# Substitutions in a minibinder against a type I restriction enzyme R protein domain

The target is a type I restriction enzyme R protein N-terminal domain-containing protein from a Bacteroidota bacterium, possibly just one domain of it.

Target sequence: MKETLYDPVRRRVVVATPEEKVRQGFIHTLLKQGYPLSAIQVEYKVGRGRFDVAVLKQDGSLWLLAECKASSTAAAESQWLRTWAQLRRYAQALPPVHHWVVVWGSHVWCWKADTGQLLEALPPYPA

Starting binder sequence: MNKALQKQLDILLEEFLEDLRSKNYSKKQYKVIAGFYFTIGMMLIANAKEYAKKNGKEIPDEKMKKIKEEFMKKGKKKFKEALKKAGQ

A model of the two together, with the target as the first chain:
């Protein structure tokens, strides 16, 4: 029997794969920082792509888009090359988003979409 | 310098350069691409540090700092060159 987790966004039990654990850990981080649960979407479709997590502002615009990857061995490095190709295709669609996020195991990397500047922490949810 | 990490950073840089050469990106698109490049590179560096530590071969902080600095310097130079050409 596989380990499972409760996903409060999808309101259902999901299999606790390594990547799902990372996604749920990131969702938990957002909630602890005061992000409203109702603002959080999973498997969010943007153009022809799909992001693991999205956060919407109250007006429906995109506050952040995140990809979640399990931290792993040397094989994860080839996964980053595939992730680069994937994210490059999303950038070509150029969705109007304030922040891009990559979650790697327990690490969270965030940068401003308009400048490419890496941030020291996740921004607060805008009031 | 970890040779495997440097090889991966070199591959990432080549992908970045090829993308910039082969596409007619707007200035806004260049900024998004640069953000992905720097973030993925920082992820590769962090993963290499964690992998080495997990295997009992922790990389000294001074060496990691140098790797990060060189990665950022190369990327910033190439990004500026690409933006200058795009803005001609």
């Amino acid at each position: 029997m596989k380990e499972t987790l409760y996903d409060p966004v999808r309101r259902r039990v999901v299999v606790a794969t390594p990547e799902e654990k990372v996604r749920q850990g990131f969702i938990h981080t957002l909630l602890k920082q005061g992000y409203p649960l109702s603002a959080i979407q999973v498997e969010y479709k943007v153009g022809r792509g799909r992001f693991d997590v999205a956060v919407l502002k109250q007006d429906g615009s995109l506050w952040l888009l995140a990809e979640c990857k399990a931290s792993s061995t040397a094989a994860a490095e080839s996964q980053w090359l595939r992730t680069w190709a994937q994210l490059r295709r999303y950038a070509q669609a150029l969705p109007p988003v304030h922040h891009w996020v990559v979650v790697w195991g327990s690490h969270v990397w965030c940068w401003k979409a308009d400048t490419g500047q890496l941030l020291e922490a996740l921004p607060p949810y805008p009031a | 310098m970890n040779k495997a990490l440097q090889k991966q950073l070199d591959i990432l840089l080549e992908e970045f350069l090829e993308d910039l050469r082969s596409k007619n990106y707007s200035k806004k698109q260049y900024k998004v691409i640069a953000g992905f490049y720097f973030t993925i590179g920082m992820m590769l560096i962090a993963n290499a540090k964690e992998y080495a530590k997990k295997n009992g071969k922790e990389i000294p902080d001074e060496k990691m700092k140098k790797i990060k600095e060189e990665f950022m310097k190369k990327g910033k130079k190439k990004f500026k060159e690409a933006l200058k050409k795009a803005g001609q």

Every structure here is a prediction, and every binding outcome is inferred from those structures rather than measured.

1. For binding to the target, Q29F/Y37S is predicted to be detrimental. Both positions lie in the binder's second helix. In the parent, which is the best design so far, Gln29 hydrogen-bonds to the backbone of target Gln92, and Tyr37 grazes target Trp84. Phenylalanine cannot make that bond, and serine is much shorter than tyrosine. The variant cannot be placed reliably on the target, so its contacts are unknown and neither substitution can be singled out. The starting design remains the parent.

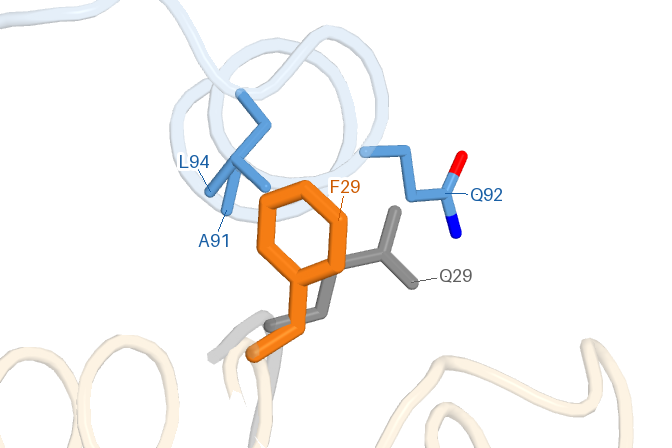
Q29F near target Ala91, Gln92 and Leu94, with the variant laid onto the parent's pose, the old side chain gray, the new one orange and target residues blue. The close-ups each come from a single predicted structure, whose polar contacts are dashed; the description keeps to bonds found in a majority of the models.

2. K31I is expected to strengthen the complex with the target. Lys31, in the second helix, only brushes the target loop at Asp114, Thr115 and Gly116, whereas Ile31 rests against Thr115. A compact, branched side chain probably fits the threonine better than a long, flexible one. Binder Gln29 gains a hydrogen bond to the backbone of target Ala91, although binder Val32 and Ile33 lose contact with target Ala91 and Trp84, respectively. This variant becomes the parent.

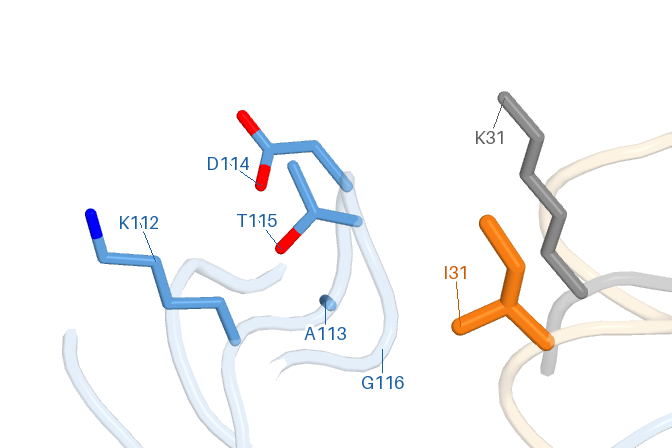
K31I beside the target loop from Lys112 to Gly116.

3. With K23N/L44I, the modelled association with the target seems to improve. Lys23, in the loop between the binder's first two helices, sits near the like charge of target Arg88. Neutral Asn23 removes that pairing and lightly meets target Gln92. In the second helix, Ile44 keeps the contact Leu44 makes with target Trp80. Binder Gln8 and Tyr25 gain hydrogen bonds to target Trp80 and Gln92, and Val32 regains target Ala91, while Gln29 loses its bond there. Relief of charge repulsion is plausible, but the substitutions are not separated. Both carry forward.

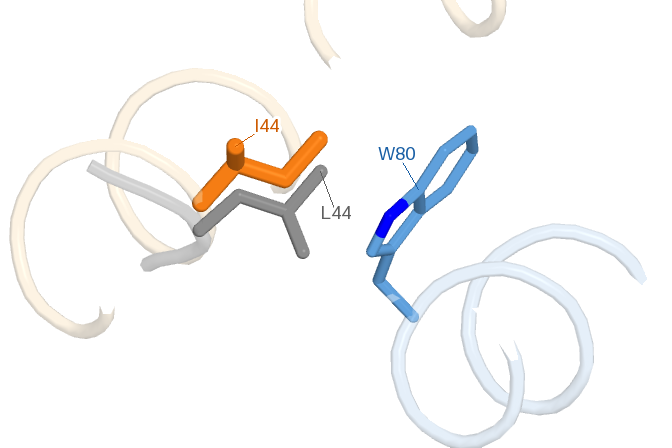
L44I next to target Trp80.

4. For predicted binding, N47I is strongly beneficial. Asn47, further along the second helix, lies against target Trp104. Ile47 keeps that contact and also reaches Ala76, bridging a target strand and a target helix. Binder Met43, one turn away, gains target Gln79 and Thr83. The likely explanation is that isoleucine has both the nonpolar surface and the shape to fill this space. This variant is the new parent.

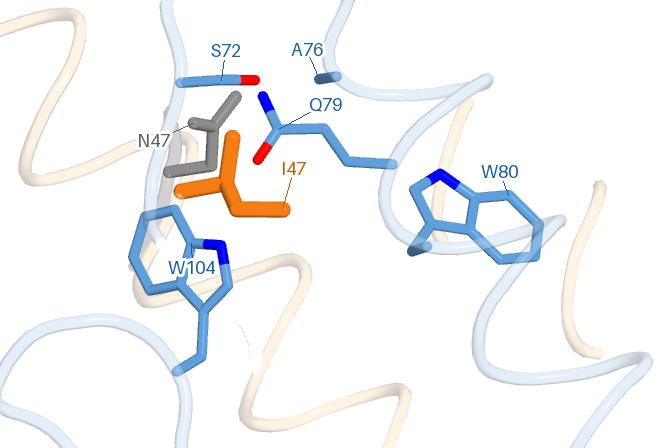
N47I among target Ala76, Gln79, Trp80 and Trp104.

5. N23S/I40N is expected to weaken the complex severely. The parent's Asn23 is peripheral, just skimming target Gln92, but its Ile40 nestles among Trp80, Thr83, Trp84 and Leu87 of the target helix. No dependable binding arrangement emerges for the variant. Placing a polar amide in that largely hydrophobic patch is the more obvious suspect, though N23S may contribute. Neither substitution is kept.

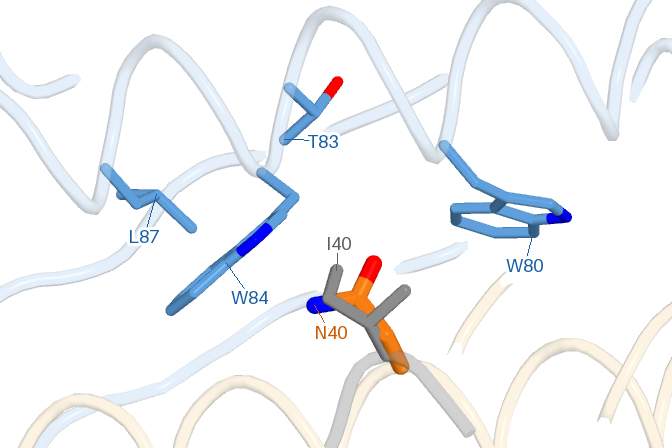
I40N facing target Trp80, Thr83, Trp84 and Leu87.

6. With Y51D, the predicted association deteriorates sharply. Neither Tyr51 nor Asp51, late in the second helix, makes lasting contact with the target, so direct contacts do not explain the result. Elsewhere, binder Met43 trades target Gln79 and Trp80 for Val102, Met42 loses target Leu118, and Ile47 gains target Ala75. Aspartate is a poor helix former and may disturb this stretch indirectly. Tyr51 stays.

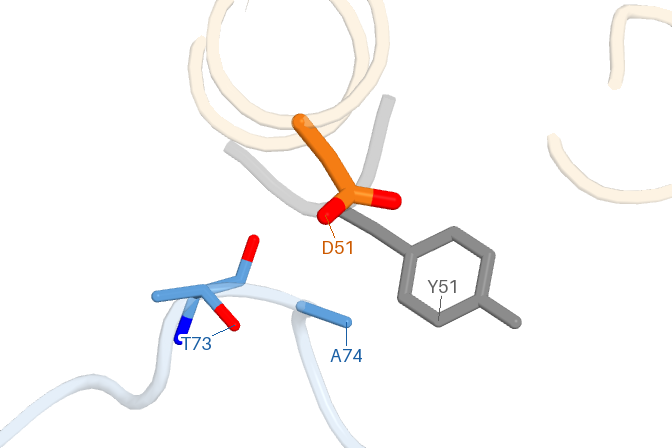
Y51D near target Thr73 and Ala74.

7. For binding, I33K is computed to be highly detrimental. Ile33, in the second helix, lies against Arg88 and Ala91 of the target helix, while Lys33 contacts target Leu94 instead. A positive charge may be unwelcome so close to the arginine. The disturbance reaches the binder's first helix, where Gln8, Ile11 and Leu12 all lose target Trp80. New contacts from binder Ile47 to target Trp80 and from Lys54 to target Thr73 apparently do not compensate. The parent stands.

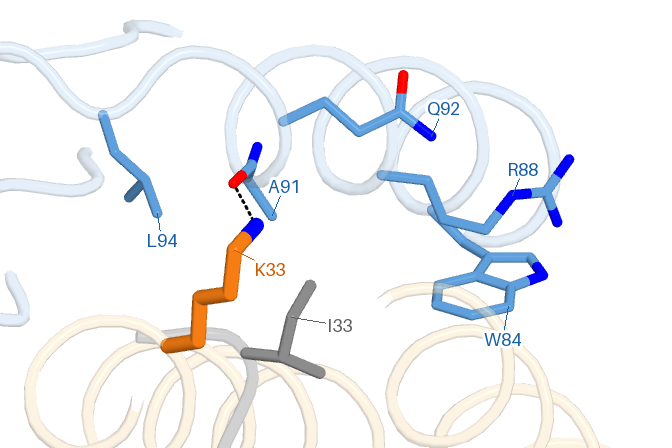
I33K near target Arg88, Ala91 and Leu94.

8. I47L is expected to weaken the complex greatly. Leu47 still meets target Trp104 but loses Ala76. Binder Met43 again exchanges target Gln79 and Trp80 for Val102, and Met42 leaves target Leu118. Leucine and isoleucine are isomers with similar hydrophobicity, but isoleucine branches closer to the backbone. The comparison suggests that this site selects for shape, and that a nonpolar side chain alone is not enough. Ile47 is retained.

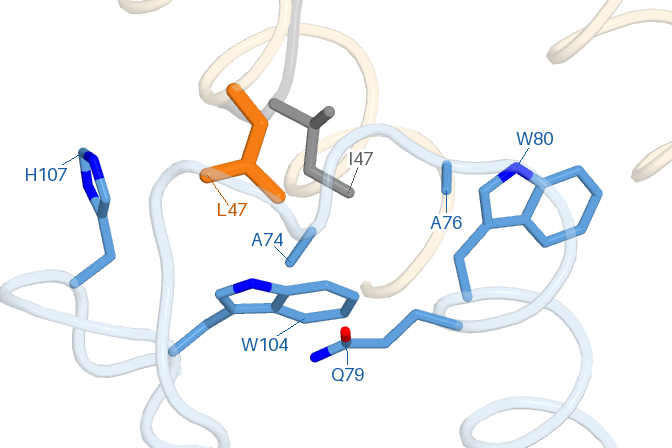
I47L among target Ala76, Gln79, Trp80 and Trp104.

9. With G35P, the modelled association seems to deteriorate badly. Gly35 only grazes target Trp111 and Gly116, and Pro35 meets both more fully. However, proline lacks the backbone NH that a helix needs for hydrogen bonding, and it may distort the second helix. Consistent with that, binder Gln29 loses target Leu94, and Ile33 loses target Arg88 and Ala91, although Glu50 gains a hydrogen bond to target Ser71. The substitution is dropped.

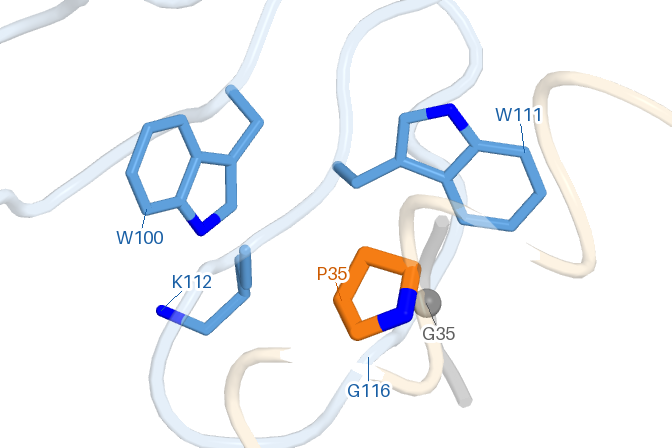
G35P near target Trp100, Trp111 and Gly116.

10. For predicted binding, Y25D/A46F is very detrimental. The parent's Tyr25, in the connecting loop, both leans on and hydrogen-bonds to target Gln92. Ala46, in the second helix, fits against Trp104, His107 and Trp109 on the target's strands. The variant has no trustworthy placement. Phenylalanine may be too bulky for the alanine's space, and aspartate lacks tyrosine's reach, but either or both could be responsible. The parent is unchanged.

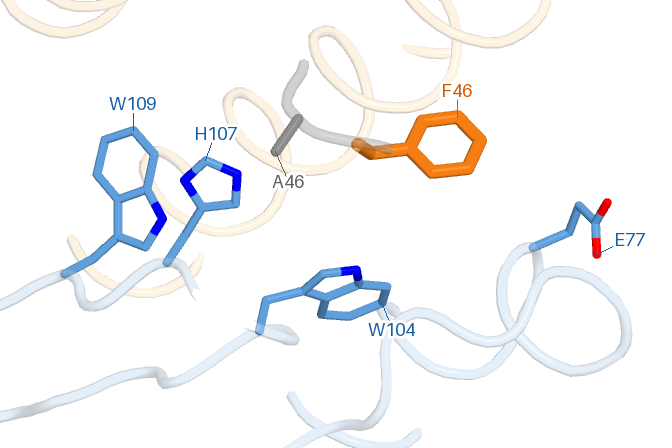
A46F facing target Trp104, His107 and Trp109.

11. D19G/I40T is expected to weaken the complex substantially. Asp19, in the first helix, lies against target Arg88 and forms a salt bridge with it, whereas Gly19 has no persistent contact. Thr40 keeps target Trp80 but gives up Thr83, Trp84 and Leu87. Binder Tyr25 also loses its bond to target Gln92, and Ile33 leaves target Arg88. A charge pair and hydrophobic contacts disappear together, so the cost cannot be divided between them. Neither change carries forward.

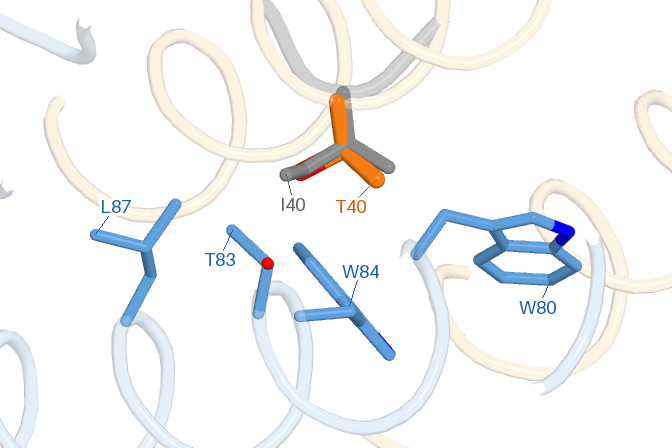
I40T beside target Trp80, Thr83, Trp84 and Leu87.

12. With M43Q, the computed association deteriorates markedly. Met43 spans the target's helix, at Gln79, Trp80 and Thr83, and its strands, at Trp104 and Trp109. Gln43 contacts only the strand side, at Trp104, His107 and Trp109, and hydrogen-bonds to Trp109. Binder Asp19 gains target Trp84, but Leu12 loses it, and Met42 and Ala46 lose target Leu118 and Trp104, respectively. A new hydrogen bond seems a poor exchange for a flexible, nonpolar bridge between tryptophans. Met43 stays.

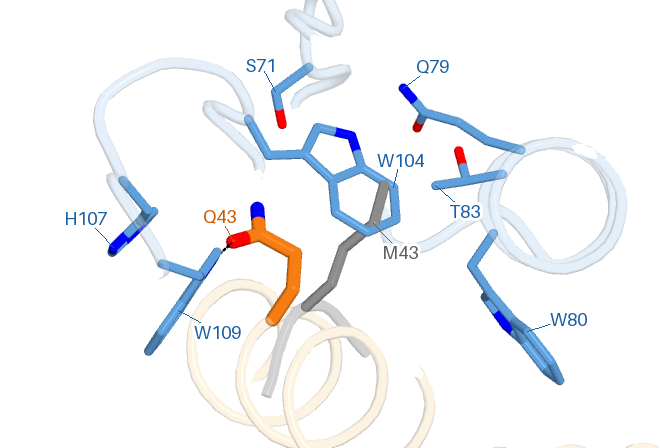
M43Q among target Gln79, Trp80, Thr83, Trp104, His107 and Trp109.

13. For binding, N23A/V32A is predicted to be detrimental. Ala23 loses the faint contact Asn23 has with target Gln92. In the second helix, Val32 meets target Ala91, Leu94 and Trp100, of which Ala32 keeps only Leu94. Binder Tyr25 no longer leans on target Gln92, Gln29 loses target Leu94, and Met42 loses target Leu118. This variant alone cannot show which substitution carries the cost, and the parent is kept.

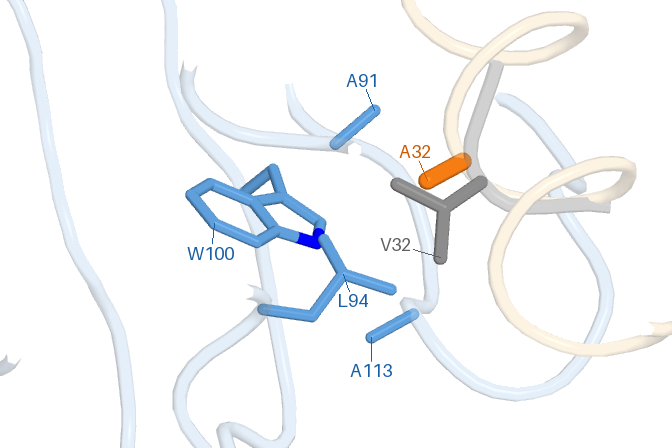
V32A near target Ala91, Leu94, Trp100 and Ala113.

14. V32E is expected to weaken the complex drastically. Glu32 leaves the nonpolar patch of target Ala91, Leu94 and Trp100 and only skims Ala113. That patch offers no partner for a carboxylate, which would be costly to bury. Binder Gln8 and Gln29 lose their hydrogen bonds to target Trp80 and the Gln92 backbone, and Leu12 loses target Trp84. The variant is set aside.

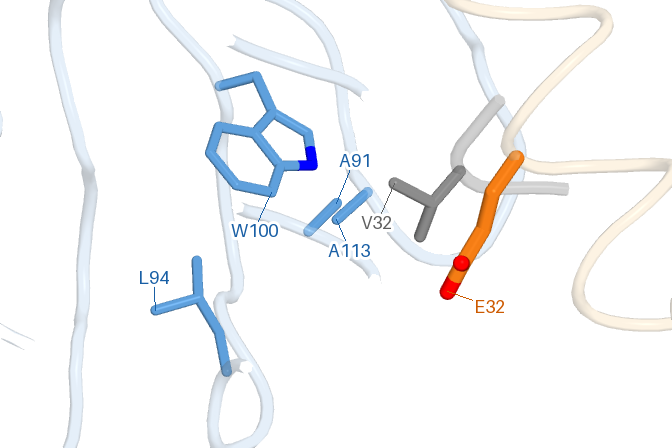
V32E near target Ala91, Leu94, Trp100 and Ala113.

15. With E50W, the predicted association seems to deteriorate steeply. Glu50, late in the second helix, lies along target Trp104 and hydrogen-bonds to His107. Trp50 holds no stable contact with the target. Although this region is rich in aromatic rings, adding another apparently cannot replace a well-placed polar interaction. Glu50 remains.

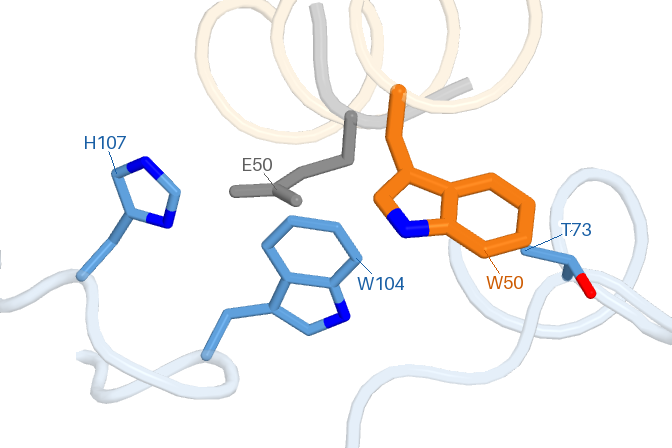
E50W near target Thr73, Trp104 and His107.

16. For binding, V32A on its own is predicted to be beneficial. Ala32 again keeps target Leu94 and gives up Ala91 and Trp100. Binder Tyr25 stops leaning on target Gln92, and Gln29 loses its bond to that residue's backbone. These losses do not explain the gain, though alanine's preference for helices may help. Variant 13 differs from this one only by N23A, so that substitution appears responsible for the setback there. V32A joins the parent.

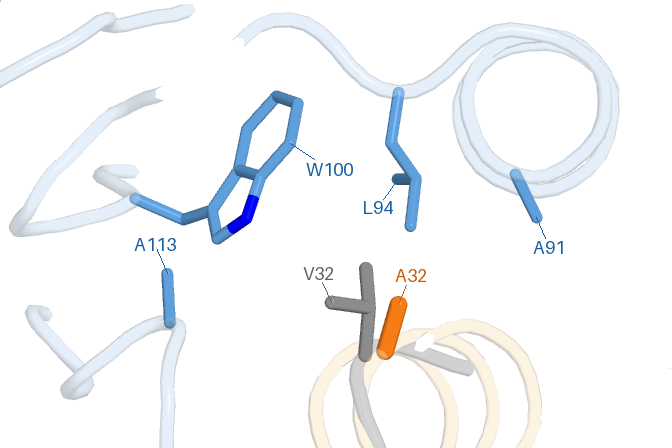
V32A beside target Ala91, Leu94, Trp100 and Ala113.

17. D19N is expected to weaken the complex. Asn19 still lies against target Arg88, but its neutral amide cannot form the salt bridge. Binder Gln29 recovers its hydrogen bond to the backbone of target Gln92, without making up the difference. Because asparagine and aspartate are so alike in shape, the result points to the value of the negative charge. Asp19 is retained.

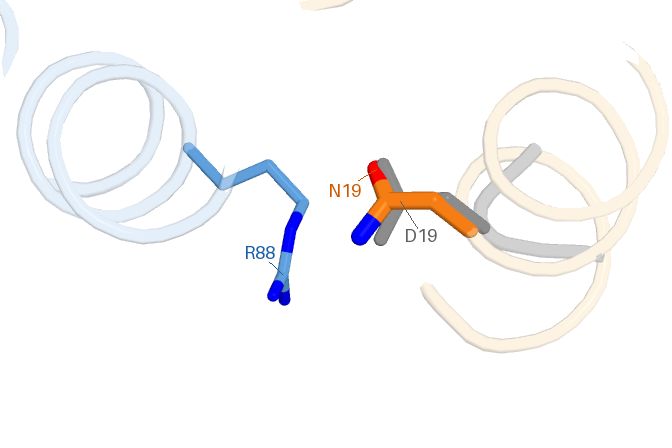
D19N facing target Arg88.

18. With I31L, the modelled association deteriorates greatly. Ile31 rests on target Thr115, whereas Leu31 makes only glancing contact with target Ala113, Asp114 and Thr115. As at binder position 47, moving the branch point seems to spoil the fit, although this small local change does not fully account for so large an effect. The parent stands.

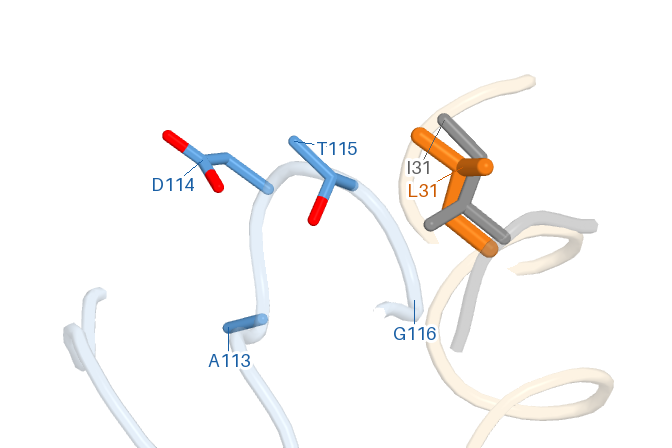
I31L beside the target loop from Ala113 to Gly116.

The best design overall is variant 16, which carries K23N/K31I/V32A/L44I/N47I. It is predicted to bind far better than the starting design, and its interface is modelled with confidence.

Final binder sequence: MNKALQKQLDILLEEFLEDLRSNNYSKKQYIAIAGFYFTIGMMIIAIAKEYAKKNGKEIPDEKMKKIKEEFMKKGKKKFKEALKKAGQ

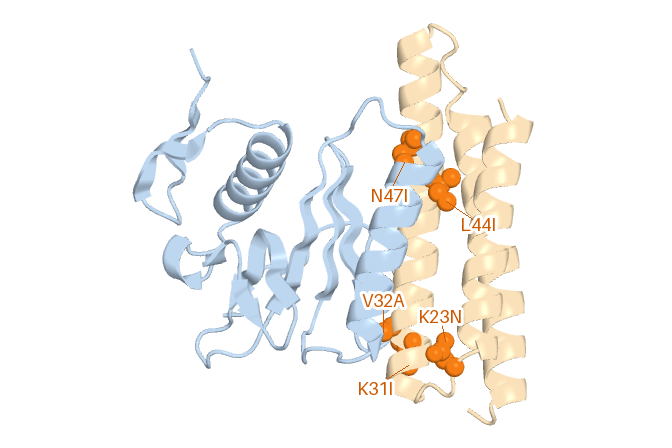
The whole final complex, with the target pale blue, the binder pale orange and side chains that differ from the start shown as orange spheres.

The predictions favor a binder that lays a largely nonpolar helical face across the target's tryptophan-rich helix and strands. At its center, binder Phe36, Thr39, Ile40 and Met43 together cover target Trp80, Trp84, Leu87, Trp100, Trp109 and Trp111. Leu12 and Phe16 add support from the first helix, though they, Phe36 and Thr39 are never varied. Position 43 favors methionine over glutamine, and position 33 favors isoleucine over lysine. Shape matters at positions 47 and 31, where isoleucine, unlike leucine, sits well against target Ala76 and Thr115, respectively. Position 32 does best with a small nonpolar residue.

Around this core, the predictions favor a negative charge at binder position 19 for target Arg88, glutamate at 50 for target His107, and asparagine over alanine at 23. They disfavor charge at 32, positive charge at 33, proline at 35, tryptophan at 50 and aspartate at 51. Polar residues at 40 and bulk at 46 also look risky, although that evidence comes only from paired substitutions.